The target was a bacterial CBS domain-containing protein.

Target sequence: MPARSVELRPLAGRTLASPGNDPWRVAATDDARKVMTDFRERSAISVREHSSIDAALEHMKHAGVRSAFVLDRDGQKVLGMITAYDIQGEKPLRHMQSVGGIGRGNSREDVLVRDIMEPIEQWRVTDIGEVEKASVAMILDAFRRSGRTHIAVVERRDEGGEHLRGLFSFAKITRLLTTE

Starting minibinder sequence: QKESEKTFLSFLKFLPKYFGDKELEKIYEDFEKNGGEEDVPEVFEKFYKVLKKRHGEGFADVLREIFFDNFFQ

The predicted pose of the binder on its target:
Amino acid sequence: MPARSVELRPLAGRTLASPGNDPWRVAATDDARKVMTDFRERSAISVREHSSIDAALEHMKHAGVRSAFVLDRDGQKVLGMITAYDIQGEKPLRHMQSVGGIGRGNSREDVLVRDIMEPIEQWRVTDIGEVEKASVAMILDAFRRSGRTHIAVVERRDEGGEHLRGLFSFAKITRLLTTE
Amino acid sequence: QKESEKTFLSFLKFLPKYFGDKELEKIYEDFEKNGGEEDVPEVFEKFYKVLKKRHGEGFADVLREIFFDNFFQ
Repeated sequence: MPARSVELRPLAGRTLASPGNDPWRVAATDDARKVMTDFRERSAISVREHSSIDAALEHMKHAGVRSAFVLDRDGQKVLGMITAYDIQGEKPLRHMQSVGGIGRGNSREDVLVRDIMEPIEQWRVTDIGEVEKASVAMILDAFRRSGRTHIAVVERRDEGGEHLRGLFSFAKITRLLTTE
Repeated sequence: QKESEKTFLSFLKFLPKYFGDKELEKIYEDFEKNGGEEDVPEVFEKFYKVLKKRHGEGFADVLREIFFDNFFQ
């Protein structure tokens, strides 16, 4: 039976291609869009609000990410964000203590993503039009002034109203600023 | 492990200037002059307390997230 496969050959060249815009390095003077997670460009990794924290952590490990967006039960709305640290840190224990203690019905396995996530209501938003005029430094200043660690970016829908277009994360931006 | 530690230490170097906070600067300088890898958890705790008190729990939680990612994968 004929096979169709990718042809392979020995390597002839020894250089790496580079993108016109290097996503692994940023400077404070760079265009803010360089550090925005743009939902028109890539799907976010997400988990559902009713997932157990252990299931969510396994999903994130499988996807190779340390953070995920939290969606409602139907997968329609972004409700917040959760990180591996949220799951592996103090938050599950604090939650279990707040709901009447640790027991058979109130163990770690019963802690849901929605119980420990950072809810979207704590986010601050700006418009894509503002972002198009901003530097990374201006976004860092917005974090400092607001005291928030996430800033959502919205754009106007053709049908009216707005939708979530992008996200700035203080943790992500600072990692990019410290990349050698 | 080594690259993860570099990320956390670079973040500690960044934060005092970002906030303009002399207490954070003092903590970092003491660590830089006198500390080693075994002192990193203590430096983290000192930074965490100052961030939470003076700059907000969100930033303190980010530092904890980065610390955890670097040392407890």

Every structure and outcome described here came from computer prediction, and none was measured in a laboratory.

The first round changed the binder's Tyr18 to Val and Glu65 to Lys. The variant's predicted affinity for the target fell sharply. In the starting design, which served as the template, Tyr18 reached from the first helix to lie against the target's Leu140, Arg144 and Phe170, and it hydrogen bonded to the backbone of Leu140 and Arg144. Glu65, on the fourth helix, rested against the target's Tyr85. The variant could not be placed reliably on the target. Valine has neither the reach nor the hydroxyl of tyrosine, making it a plausible cause, but the charge reversal at position 65 could also have contributed. Both changes were discarded.

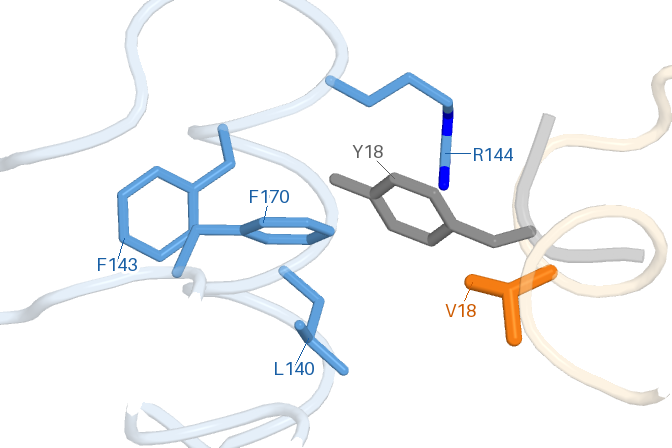
Tyr18 to Val, laid onto the template's pose near target Leu140, Phe143, Arg144 and Phe170, with the old side chain in gray, the new one in orange and target residues in blue. Dashes in these pictures mark polar contacts in a single prediction; only those that persist from model to model count as bonds in the text.

The second round changed Val62 to Ala, which seemed to diminish modelled affinity greatly. From the fourth helix, valine had fitted against the target's Thr149, Phe170 and Ala171. Alanine reached only Phe170, and the binder's Phe14 lost its own contact with that ring. Removing the branches of valine probably left a gap in a closely fitted, largely nonpolar patch. The template kept Val62.

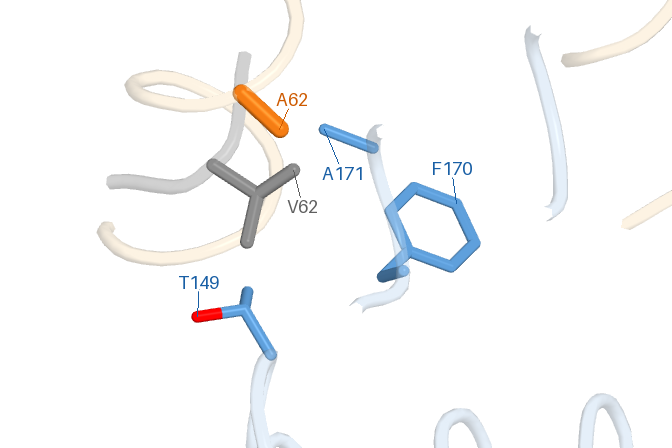
Val62 to Ala, with target Thr149, Phe170 and Ala171.

The third round combined Phe19 to Ser with Arg64 to Glu, a pair expected to weaken the complex severely. Phe19, on the first helix, had leaned on the target's Arg144. Arg64, on the fourth, had lain against the target's Tyr85, hydrogen bonded to it and formed a salt bridge with Glu90. No dependable binding arrangement emerged for the variant. Serine removed a large hydrophobic surface, while glutamate put a negative charge where Glu90 had found a positive partner. Either could have done the damage, and neither was kept.

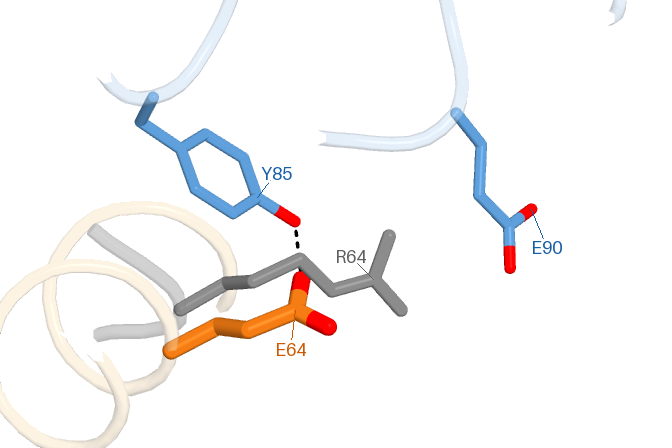
Arg64 to Glu, with target Tyr85 and Glu90.

In the fourth round, Val62 went to Ser and Glu65 to Val. Per the model, this probably impaired recognition of the target badly. The position of the bound variant was too uncertain for its contacts to be read. Serine is small and polar, so it would be a poor substitute for valine against the target's Phe170 and Ala171, in keeping with the earlier alanine result. The effect of a short, branched side chain at position 65, beside the target's Tyr85, could not be separated out. The template stayed the same.

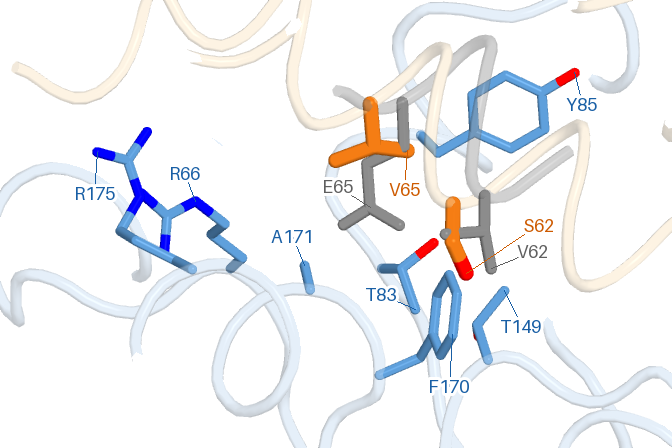
Val62 to Ser and Glu65 to Val, with target residues including Tyr85, Thr149, Phe170 and Ala171.

The fifth round changed Glu65 to Gln, and the variant's predicted affinity increased. Glutamine has nearly the shape of glutamate without the charge, and it preserved the contact with the target's Tyr85. The only new feature was that the binder's Lys52 came near the target's Arg94, a meeting of positive charges that would not ordinarily help. The contacts therefore did not explain the gain, although a neutral amide may be easier than a carboxylate to shield from water at an interface. This variant became the template.

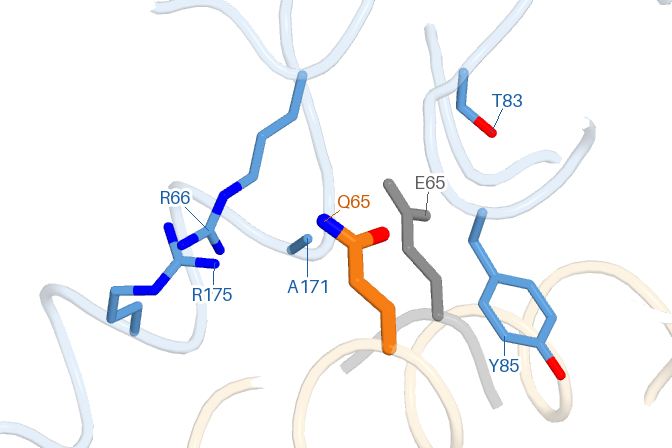
Glu65 to Gln, with target Arg66, Thr83, Tyr85, Ala171 and Arg175.

The sixth round changed Leu15 to Ala and Asp69 to Trp. Together they seemed to cut computed affinity drastically. Leu15, on the first helix, had only grazed the target's Phe170, whereas Asp69, on the fourth, had formed a salt bridge with Arg66 in a target loop. The model found no convincing way to seat the variant. Tryptophan could not replace that charge pairing and added considerable bulk, while the loss of leucine may have loosened the binder's own core. Both changes were dropped.

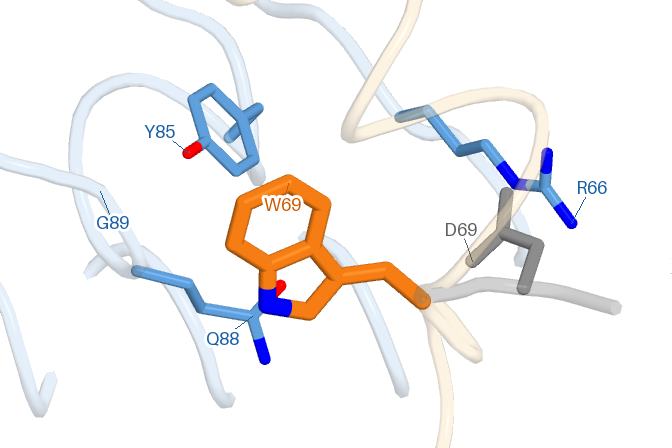
Asp69 to Trp, laid onto the template's pose near target Arg66, Tyr85, Gln88 and Gly89.

The seventh round introduced Phe11 to Trp and Lys52 to Tyr, which were expected to leave the complex much weaker. Phe11, on the first helix, had rested on the target's Phe170 and Thr174. Tryptophan kept those contacts and also reached Ala171. On the third helix, Lys52 had formed a salt bridge with the target's Glu90 while lying near Arg94, but tyrosine made no lasting contact. The binder's Glu57 also moved away from the like-charged Glu90. The lost salt bridge or an awkward fit of the larger ring may have outweighed any benefit, and the pair was set aside.

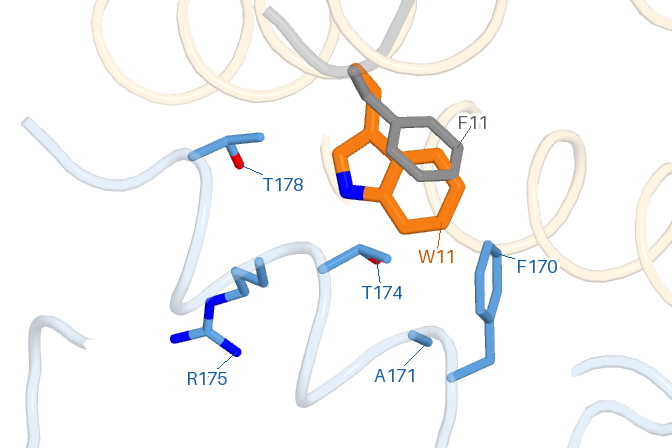
Phe11 to Trp, with target Phe170, Ala171, Thr174, Arg175 and Thr178.

The eighth round changed Lys52 to Arg and Asp61 to Asn. According to the model, recognition of the target probably remained intact. Arginine behaved as lysine had, pairing with the target's Glu90 and staying near Arg94. On the fourth helix, Asp61 had sat close to the target's similarly charged Asp86, and asparagine instead touched Tyr85. Removing that repulsion might have been expected to help, but the pair brought no clear advantage, so the template was retained.

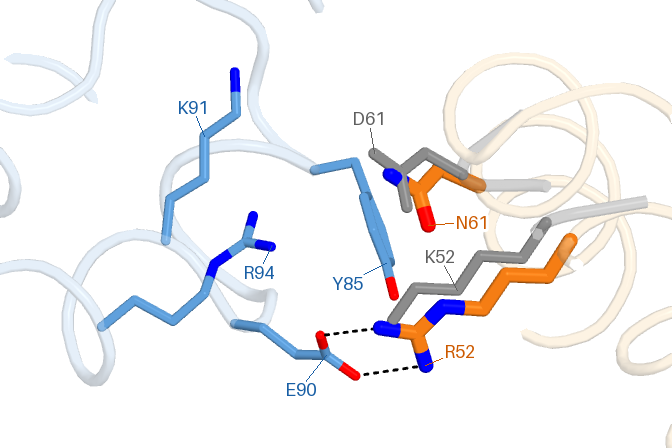
Lys52 to Arg and Asp61 to Asn, with target Tyr85, Glu90, Lys91 and Arg94.

The ninth round changed Thr7 to Asn, and the variant's predicted affinity was maintained. Neither residue at this position, early in the first helix, made a persistent contact with the target. Exchanging one small polar side chain for another outside the contact surface apparently mattered little. The template kept threonine.

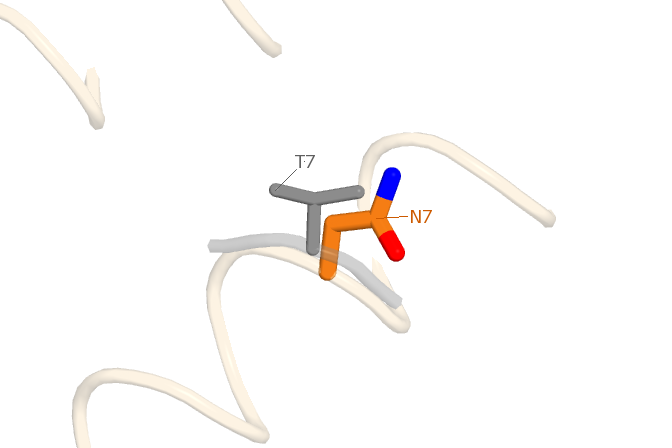
Thr7 to Asn, with no target residue near enough to be drawn.

The tenth round changed Asp61 to Phe, which seemed to lower modelled affinity steeply. The ring met the target's Tyr85 and removed the charge clash with Asp86. Elsewhere, however, the backbone of the binder's Tyr18 lost its hydrogen bond to the target's Arg144, Phe59 lost contact with Thr149, and Lys52 drew away from Arg94. Asparagine had also been neutral and touched Tyr85 without evident harm, so the likely problem was bulk, which may have shifted the binder on the target. The change was rejected.

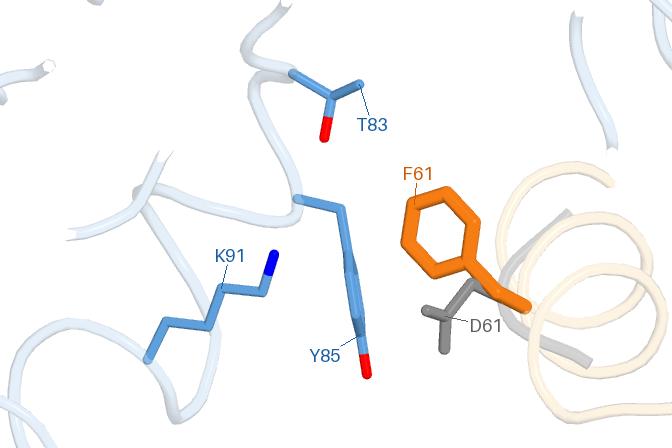
Asp61 to Phe, with target Thr83, Tyr85 and Lys91.

The eleventh round changed Ile66 to Val, and the complex was expected to be essentially as strong as before. Although this residue lay on the fourth helix among interface positions, neither side chain engaged the target consistently. The salt bridge between the binder's Arg64 and the target's Glu90 disappeared, suggesting that this pairing was not essential by itself. The template kept isoleucine.

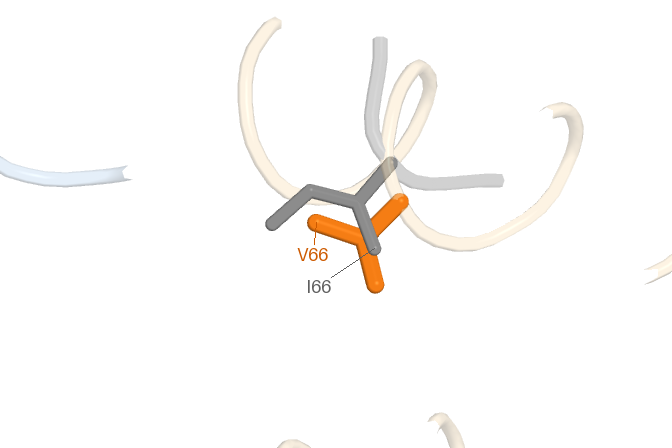
Ile66 to Val, for which no target residue was close enough to show.

In the twelfth round, Gly58 went to Thr. Per the model, this probably caused a large loss of recognition. Glycine, on the fourth helix, had just brushed Thr149 in a target loop. Threonine gained a hydrogen bond to the backbone of Gly147 in that loop, but the first helix also settled differently: Phe11 traded the target's Phe170 for Arg175, and Leu15 pressed more fully against Phe170. A branched side chain may have been too large for this close approach, costing more in overall fit than the hydrogen bond returned. Gly58 was retained.

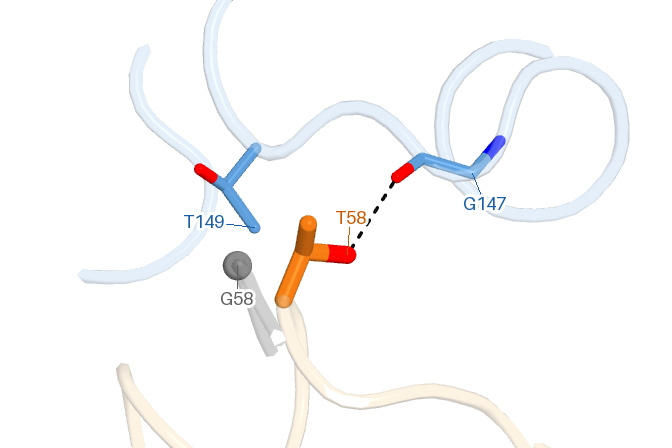
Gly58 to Thr, with target Gly147 and Thr149.

The thirteenth round changed Phe14 to Arg and Phe68 to Gly. The variant's predicted affinity decreased greatly. Phe14, on the first helix, had covered the target's Phe170, Thr174 and Thr178, while Phe68 had no regular contact with the target. The variant yielded no trustworthy model of the complex. Arginine would bring a charge onto an uncharged patch, and glycine could destabilize the fourth helix by removing a large side chain and freeing the backbone. The two effects could not be distinguished, and neither change was kept.

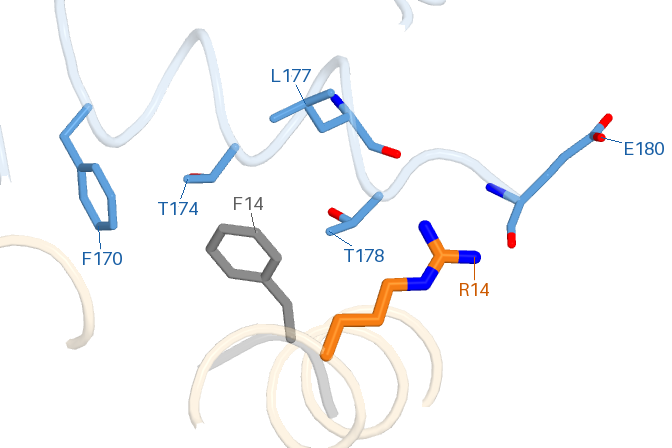
Phe14 to Arg, laid onto the template's pose near target Phe170, Thr174, Leu177, Thr178 and Glu180.

The fourteenth round changed Phe19 to Gln, which seemed to erode computed affinity severely. The ring had lain against the target's Arg144, and without it the binder's placement became unreliable. Serine here had given a similar result, though alongside another change. Both are polar, so the position probably needed a large hydrophobic group, either to meet Arg144 or to support the binder's fold next to Tyr18. Phe19 stayed in the template.

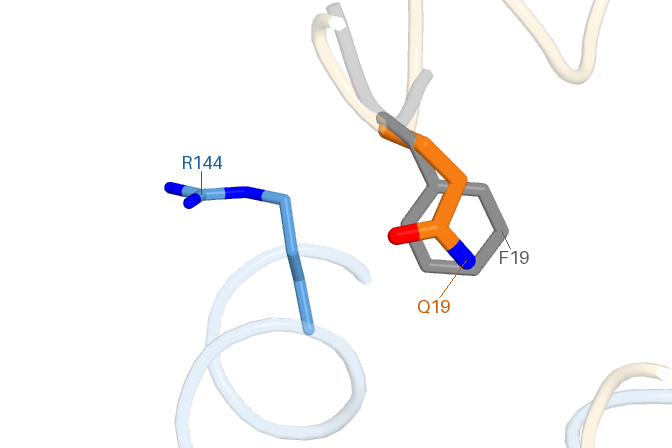
Phe19 to Gln, with target Arg144.

The fifteenth round combined Thr7 to Asn with Phe11 to Tyr, and the pair was expected to strengthen the complex. Tyrosine gave up the contact with the target's Phe170 but stayed against Thr174, hydrogen bonded to it and reached Thr178. Asn7 lightly touched the target's Glu180, and the binder's Asp69 gained a salt bridge with Arg175. Phe19 no longer rested on Arg144, hinting that its importance lay partly in the fold. Because Asn7 alone had made little difference, Tyr11 probably supplied most of the gain, its ring and hydroxyl suiting the partly polar threonine surface. Both changes were carried forward.

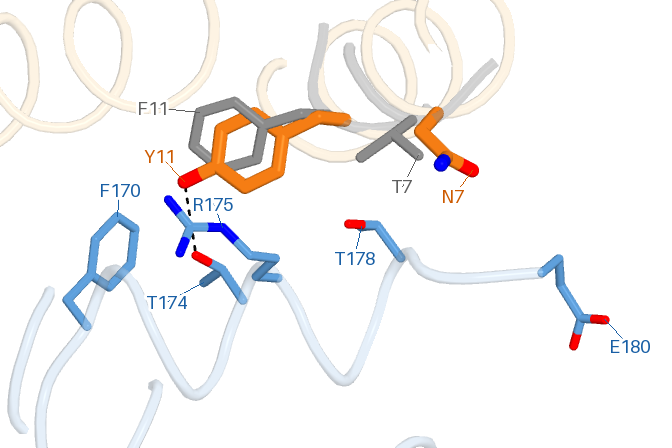
Phe11 to Tyr and Thr7 to Asn, with target Phe170, Thr174, Arg175, Thr178 and Glu180.

The best design overall thus carried Thr7 to Asn, Phe11 to Tyr and Glu65 to Gln. Its interface was modelled with confidence, and it was predicted to bind far better than the starting design.

Final minibinder sequence: QKESEKNFLSYLKFLPKYFGDKELEKIYEDFEKNGGEEDVPEVFEKFYKVLKKRHGEGFADVLRQIFFDNFFQ

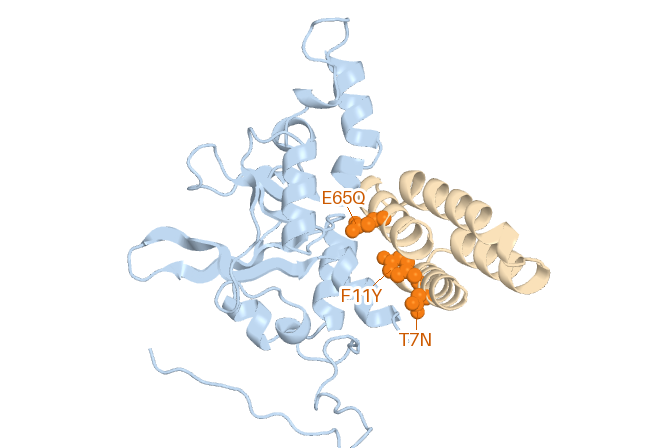
The whole final complex, with the target in pale blue, the binder in pale orange and the side chains that differ from the start as orange spheres.

For this target, the predictions favored a closely fitted aromatic and hydrophobic center. Binder Tyr18 supplied both a ring and hydrogen bonds at the target's Leu140 and Arg144. Phe59, which was never varied, lay against Phe143, Gly147, Thr149 and Phe170, while Val62 filled the space beside Thr149, Phe170 and Ala171. The target's Thr174 and Thr178 were best served by phenylalanine at binder position 14 and the hydroxyl-bearing ring of tyrosine at position 11.

Around that center, the predictions favored a neutral amide at binder position 65, against the target's Tyr85. The best design also matched charges, with binder Arg64 opposite target Glu90, Glu57 opposite Arg94, and Asp69 opposite Arg66 and Arg175, although the value of each pairing was not established. The clearest changes to avoid were shrinking Val62, making Phe19 polar, and adding bulk at Gly58 or Asp61, where a new local contact came with a poorer predicted complex.